# Substitutions in a minibinder against a DksA/TraR zinc finger protein

The target was a zinc finger DksA/TraR C4-type domain-containing protein from Verrucomicrobiota.

Target sequence: MTPEQLVCIRLKVEKRIAEIDVFLAEDDPESKPVAPDVAIGRLSRLESMQSQQMNLAQQRRQREERERLENALDRIKKGDYGNCAYCLSPISYERLEAMPDAVVCVSCAR

Starting minibinder: SELEEEMEEAADEIFKFFRRLKKAVRKFIRKLKKKYKGDKKMIKKINKLFRKIVKKILKTKEKSIKKLLRIFRKLA

This is the structural model for those sequences.
């Protein structure tokens, strides 16, 4: 992988991390006051609880993606980026451009 | 090559600068949200402000990196 290709991938990764950070900041519970549900009733409370669980699951997926992307940045800094963790062969640039957090090649992913 | 190493170092400095800038903005936004906790209108404005600032940071970073790559390609 050329240094130019690494810089392009790093730019893409940094952009995605920043987008995740904005998303997580807007979903911060302190930024969204919760109305009391006393007037709404039991069914609306169950729907609110279900919506909250879906939101928390989405937040966990975003935080997990963020962590994988930070790990990719660390590998770029250490010079360890772009080799399959299982067979140690180079991962193609096309795969890394599409999936910068990839740690295994296509063959080992099967 | 020495030119590739200089390009990598320059890119790294650009990425470091914008990462520090984003971190400082995020810290400031958190302080504002704490100050105006419970003010629904103000929190909505603060979220919009953060989104606008991050968008501007990302655009400026992309422009800086693309300019660096253009210079590198002309010299290579």
């Amino acid at each position: 992988m050329t240094p130019e290709q690494l810089v392009c991938i790093r730019l893409k990764v940094e952009k995605r991390i920043a987008e995740i950070d904005v998303f997580l900041a807007e979903d911060d519970p302190e930024s969204k006051p919760v109305a009391p549900d006393v007037a709404i009733g039991r069914l609306s409370r169950l729907e609110s609880m279900q919506s909250q669980q879906m939101n928390l699951a989405q937040q966990r997926r975003q935080r997990e993606e963020r962590e994988r992307l930070e790990n990719a940045l660390d590998r770029i800094k250490k010079g360890d980026y772009g080799n399959c963790a299982y067979c140690l062969s180079p991962i193609s640039y096309e795969r890394l451009e599409a999936m910068p957090d990839a740690v295994v090649c296509v063959s080992c992913a099967r | 090559s020495e030119l590739e190493e200089e390009m990598e170092e320059a890119a790294d400095e650009i990425f470091k600068f914008f990462r520090r800038l984003k971190k400082a903005v995020r810290k400031f936004i958190r302080k504002l949200k704490k100050k105006y906790k419970g003010d629904k209108k103000m929190i909505k404005k603060i979220n919009k402000l953060f989104r606008k600032i991050v968008k501007k940071i990302l655009k400026t970073k992309e422009k800086s990196i693309k300019k660096l790559l253009r210079i590198f390609r002309k010299l290579a």

Every structure and every effect on binding described here was computed, and none was measured in an experiment.

## 1. Glu8 to Leu and Phe50 to His

In the starting binder, Glu8 on helix 1 rested against target Pro3, and Phe50 on helix 2 lay across target Val22 and Ala25. With Glu8 changed to Leu and Phe50 to His, predicted binding appeared enhanced, and this design became the incumbent.

Leu8 still met Pro3, while His50 kept only Val22. Elsewhere, binder Lys61 gained a salt bridge to target Glu14, and binder Arg51 left Val22. Binder Lys22 lost both its bridge to target Asp21 and its proximity to the like-charged target Arg66. With so much shifting, this design alone could not credit either substitution.

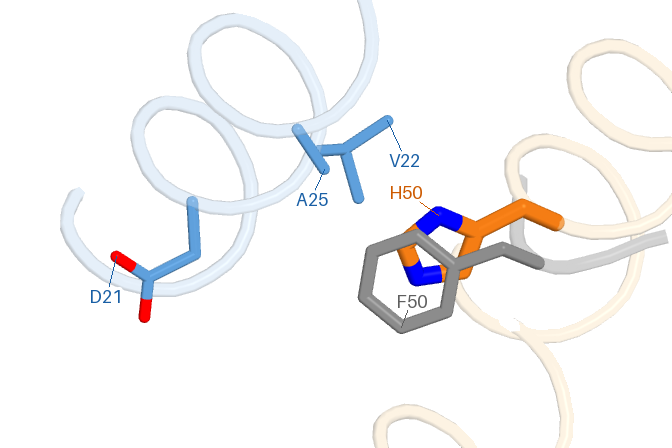
Phe50 to His near target Asp21, Val22 and Ala25, with the old side chain gray, the new one orange and target residues blue. The close-ups each come from a single predicted structure, whose polar contacts are dashed; the description keeps to bonds found in a majority of the models.

## 2. Phe15 to Trp

Phe15, on binder helix 1, nestled among target Val7, Arg10, Leu11 and Glu14. The prediction for Phe15 to Trp, in short, was much worse binding, so the incumbent stayed.

Trp15 lost Leu11, and other contacts along the helix went too: binder Ala11 with target Val7, binder Arg19 with target Glu70, and binder Lys22 with target Ala18. The larger indole probably fitted poorly and disturbed the seating of the helix.

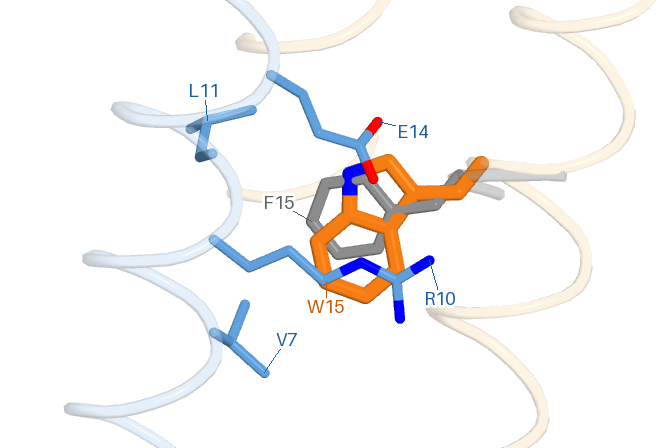
Phe15 to Trp among target Val7, Arg10, Leu11 and Glu14.

## 3. Asp12 to Gln and Phe15 to Ile

Binder Asp12 formed a salt bridge with target Arg10, part of the patch that Phe15 covered. The binder was modified through Asp12 to Gln and Phe15 to Ile, and its computed affinity fell far below the incumbent's. Both were discarded.

Gln12 only grazed target Arg10 and Lys77, and Ile15 no longer reached target Val7 or Leu11. Binder Met7 came away from target Pro3 and Val7, and binder Lys61 lost its bridge. Losing a charge pair and hydrophobic coverage together plausibly explained the drop, though their shares could not be separated.

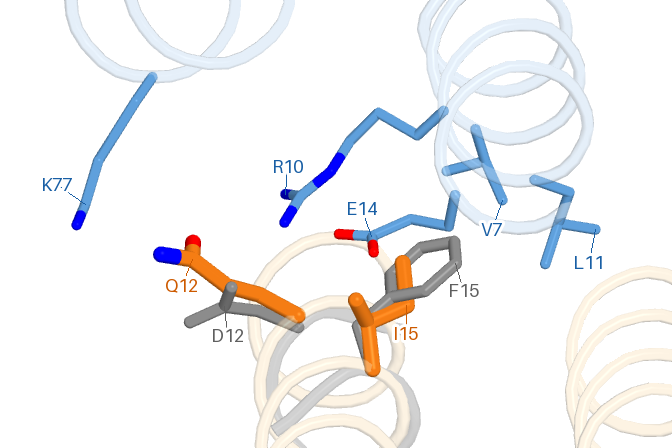
Phe15 to Ile and Asp12 to Gln, with target Val7, Arg10, Leu11, Glu14 and Lys77.

## 4. Asp12 to Glu

Asp12 to Glu lengthened the binder side chain paired with target Arg10. This variant was expected to bind on par with the incumbent and was not kept.

Glu12 preserved the bridge, while binder Arg19 lost target Glu70 and came close to Arg10. Either acid seemed an adequate partner for that target arginine.

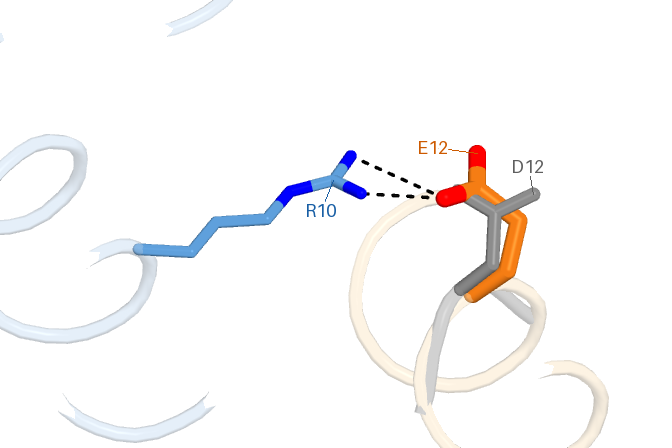
Asp12 to Glu beside target Arg10.

## 5. Ile65 to Val and Leu69 to Arg

On binder helix 2, Ile65 leaned on target Leu11, and Leu69 on target Glu4 and Val7. The binder bearing Ile65 to Val and Leu69 to Arg was predicted to stick far less well than the incumbent and was dropped.

Val65 scarcely reached Val7 or Leu11, and Arg69 traded its packing for a salt bridge to Glu4. Binder Ala11 also lost Val7, binder Met7 picked up Glu4, and binder Lys22 replaced Lys61 as the partner of target Glu14. The new charge pair apparently could not make up for thinner hydrophobic packing, although either substitution might have dominated.

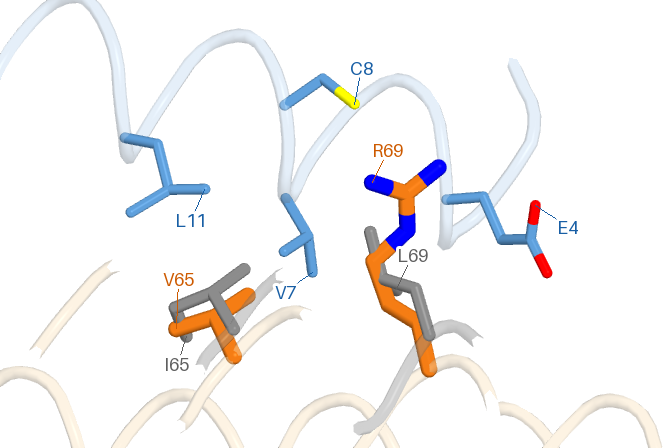
Leu69 to Arg and Ile65 to Val, with target Glu4, Val7, Cys8 and Leu11.

## 6. Lys22 to Leu

In the incumbent, Lys22 on helix 1 touched target Ala18 but had no salt bridge to the target. In the presence of Lys22 to Leu, modelled binding appeared enhanced, making this the new incumbent.

Leu22 only brushed Ala18, so the contacts did not explain the gain. One possibility was that it spared the binder the cost of holding an unpaired charge at the interface.

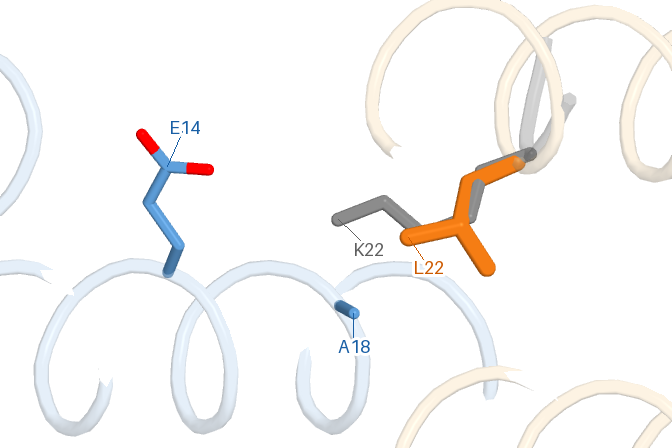
Lys22 to Leu near target Glu14 and Ala18.

## 7. Glu13 to Ala

Glu13, on binder helix 1, had no lasting contact with the target. The short version for Glu13 to Ala was no predicted change in binding, and Glu13 stayed. Alanine did not engage the target either, which probably explained the indifference.

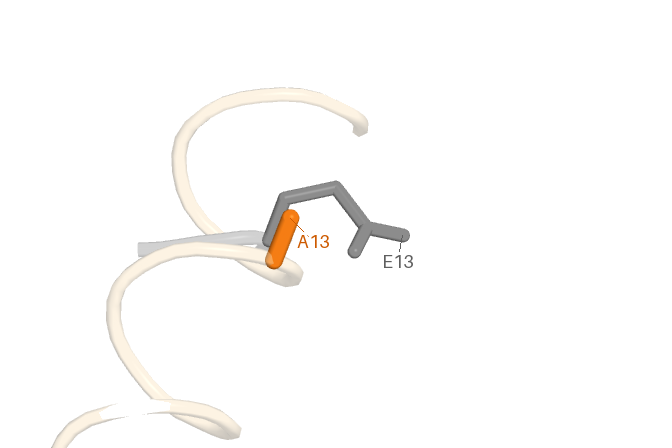
Glu13 to Ala, with no target residue near enough to draw.

## 8. Lys33 to Asp

Binder Lys33 hydrogen-bonded to the backbone of target Ala25. When Lys33 to Asp reversed its charge, computed affinity held steady, and the incumbent stood.

Asp33 made only glancing contact with Ala25. The hydrogen bond seemed to be worth little, as is common at an interface's edge, where water competes.

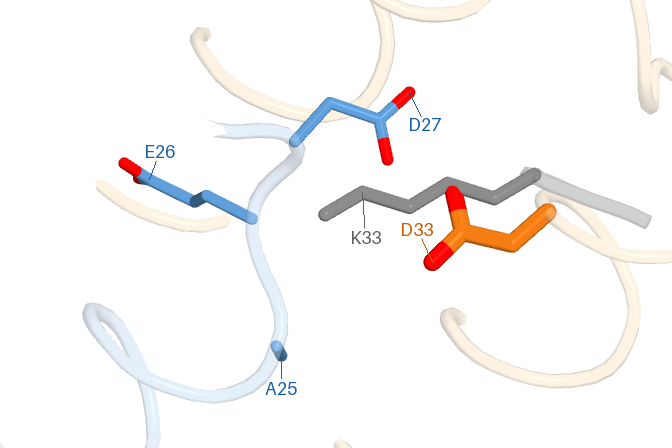
Lys33 to Asp near target Ala25, Glu26 and Asp27.

## 9. Lys37 to His and Asn47 to Tyr

Lys37, in the binder's loop, skimmed target Glu30, while Asn47 on helix 2 lay against target Glu26. For the variant with Lys37 to His and Asn47 to Tyr, expected binding was level with the incumbent's, and neither was carried forward.

His37 found no stable partner, Tyr47 stayed on Glu26, and binder Arg73 stopped packing against target Glu4. An aromatic ring appeared to offer little beside this acidic target loop.

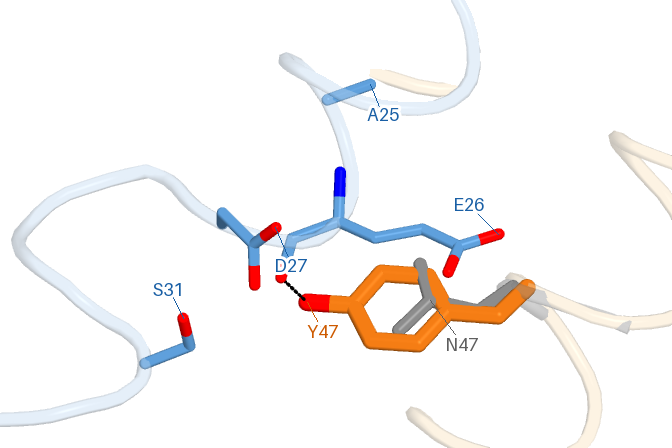
Asn47 to Tyr near target Ala25, Glu26, Asp27 and Ser31.

## 10. Ile65 to Phe

Ile65 to Phe enlarged a binder residue that sat against target Leu11. The resulting binder was predicted to stick about as well as the incumbent, which was retained.

Phe65 reached both Val7 and Leu11 on the target, but binder Ala11, Glu62 and Arg73 lost their packing against target Val7, Leu11 and Glu4, respectively. The ring seemed to gain contact at its neighbors' expense.

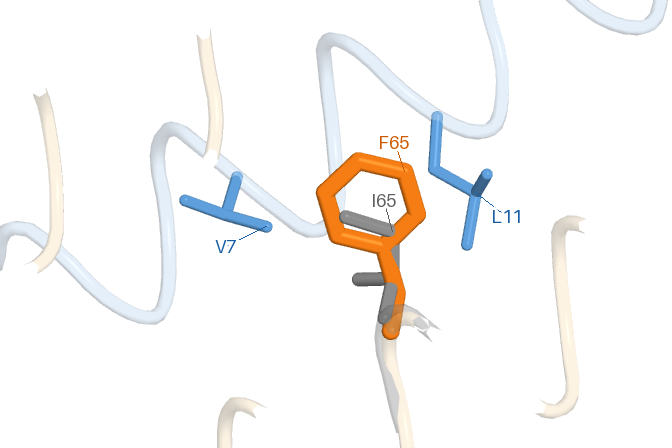
Ile65 to Phe beside target Val7 and Leu11.

## 11. Arg26 to Asn and Arg51 to Lys

Binder Arg26 bridged to target Asp21, and binder Arg51 both packed and paired with target Glu26. With Arg26 to Asn and Arg51 to Lys present, predicted binding appeared unaffected, and both arginines stayed.

Lys51 preserved the interactions with Glu26, whereas Asn26 hardly reached Asp21. The bridge to Asp21 therefore looked dispensable.

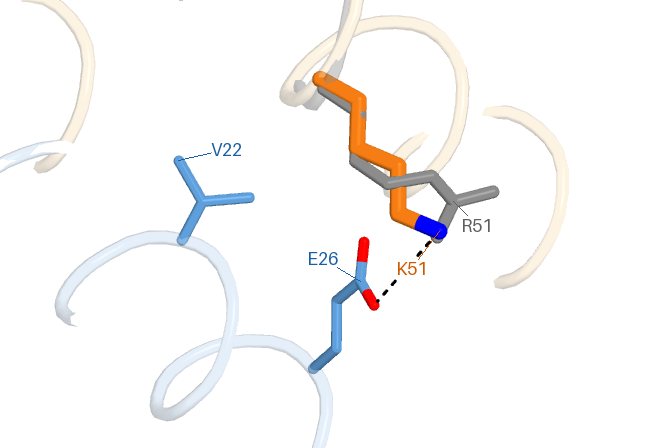
Arg51 to Lys near target Val22 and Glu26.

## 12. Leu22 to Phe and Asn47 to Leu

Binder Leu22 lay just within reach of target Ala18, and binder Asn47 contacted target Glu26. For Leu22 to Phe with Asn47 to Leu, the forecast was essentially unchanged binding, so neither was adopted.

Phe22 settled onto Ala18 as binder Leu58 left it, and Leu47 kept Glu26. The exchange may have cancelled out, and it fitted the idea that removing lysine mattered more than which nonpolar residue replaced it.

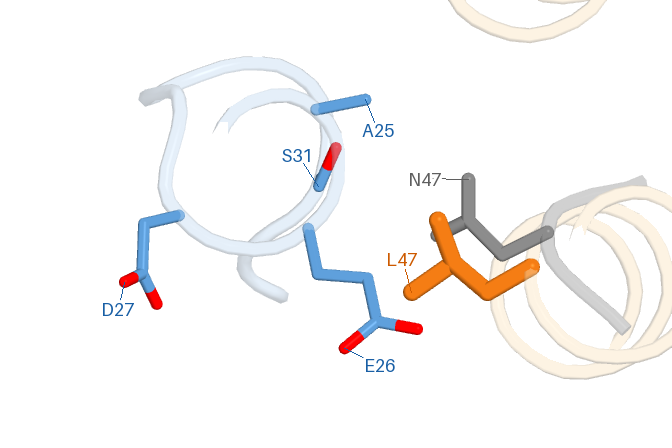
Asn47 to Leu near target Ala25, Glu26, Asp27 and Ser31.

## 13. Asp12 to Glu and Lys61 to Glu

Binder Asp12 paired with target Arg10, while binder Lys61 touched target Leu11 and bridged to target Glu14. After modification through Asp12 to Glu and Lys61 to Glu, modelled affinity held steady, leaving the incumbent in place.

Glu12 again kept its bridge. Glu61 retained Leu11 but lost Glu14, against which binder Arg19 now packed. Tolerance of this charge reversal suggested that the Lys61 bridge contributed little.

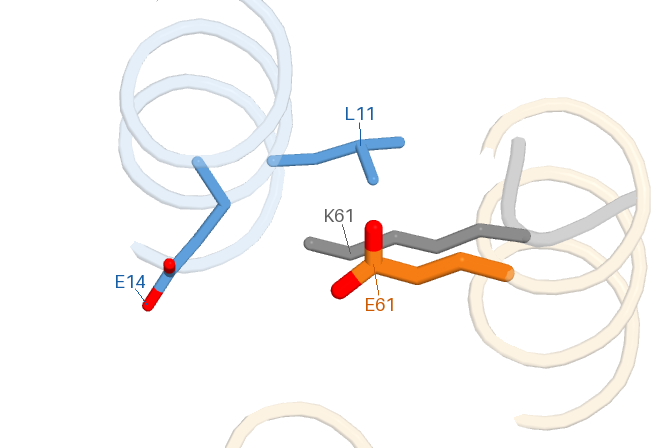
Lys61 to Glu beside target Leu11 and Glu14.

## 14. Leu58 to Phe and Arg73 to Ile

On binder helix 2, Leu58 covered target Lys15 and Ala18, and Arg73 packed against target Glu4 in a salt bridge. The variant with Leu58 to Phe and Arg73 to Ile was expected to bind more weakly than the incumbent and was set aside.

Phe58 kept Lys15 but exchanged Ala18 for target Glu14, and Ile73 nearly lost Glu4 altogether. The shifted packing, the missing bridge or both could have been responsible.

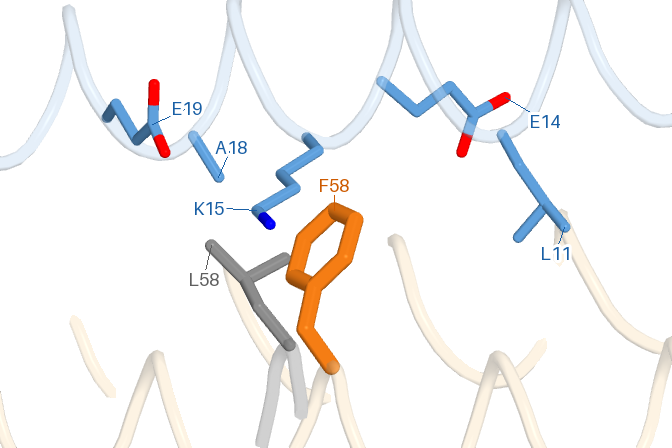
Leu58 to Phe among target Leu11, Glu14, Lys15, Ala18 and Glu19.

## 15. His50 to Leu

Binder His50 rested on target Val22. The binder bearing His50 to Leu was predicted to hold the target about as well as the incumbent, and histidine stayed. Leu50 made the same contact, suggesting that nothing here depended on the imidazole.

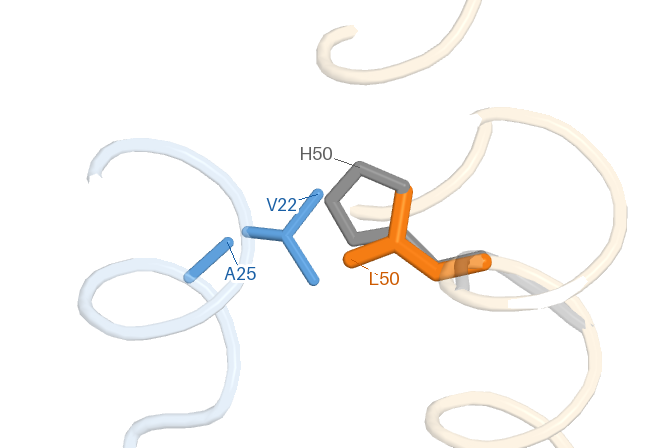
His50 to Leu near target Val22 and Ala25.

## 16. Leu8 to Glu

Leu8 to Glu restored the starting residue at a binder position touching target Pro3. With this reversion, computed binding appeared unaffected, and the incumbent kept Leu8.

Glu8 also packed against Pro3. This hinted that the first design's gain owed more to replacing Phe50, although the comparison was now made with Leu22 present.

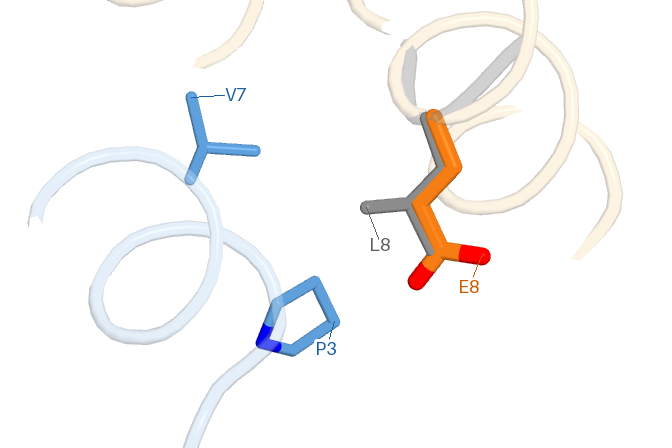
Leu8 to Glu near target Pro3 and Val7.

## What this target wants from a binder

The best design was the sixth, carrying Glu8 to Leu, Lys22 to Leu and Phe50 to His. Its interface was modelled with confidence, and its predicted binding was far better than the starting binder's.

Final sequence: SELEEEMLEAADEIFKFFRRLLKAVRKFIRKLKKKYKGDKKMIKKINKLHRKIVKKILKTKEKSIKKLLRIFRKLA

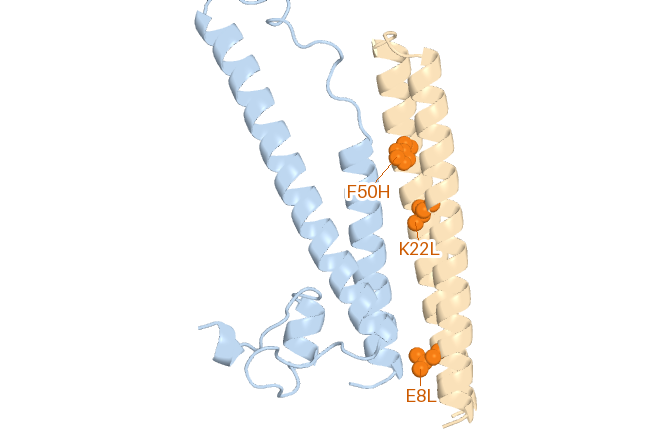
The final complex, with the target pale blue, the binder pale orange and the side chains changed from the start as orange spheres.

The predictions favored well-fitted hydrophobic coverage of target Val7 and Leu11. On the binder, that meant Phe at 15, a sizeable nonpolar residue such as Ile or Phe at 65, and probably Leu at 69, supported by Asp or Glu at 12 facing target Arg10. They also favored keeping binder Leu58 and Arg73, though these were only changed together. Further along the binder, a nonpolar residue was preferred to Lys at 22, and His or Leu served equally at 50.

The changes to avoid were Trp at 15 and the paired substitutions that thinned the hydrophobic patch, namely Ile15 with Gln12 and Val65 with Arg69. Binder positions 8, 13, 26, 33, 37, 47, 51 and 61 tolerated the replacements tried, so a salt bridge or hydrogen bond in the model was not by itself a sign that predicted binding depended on it.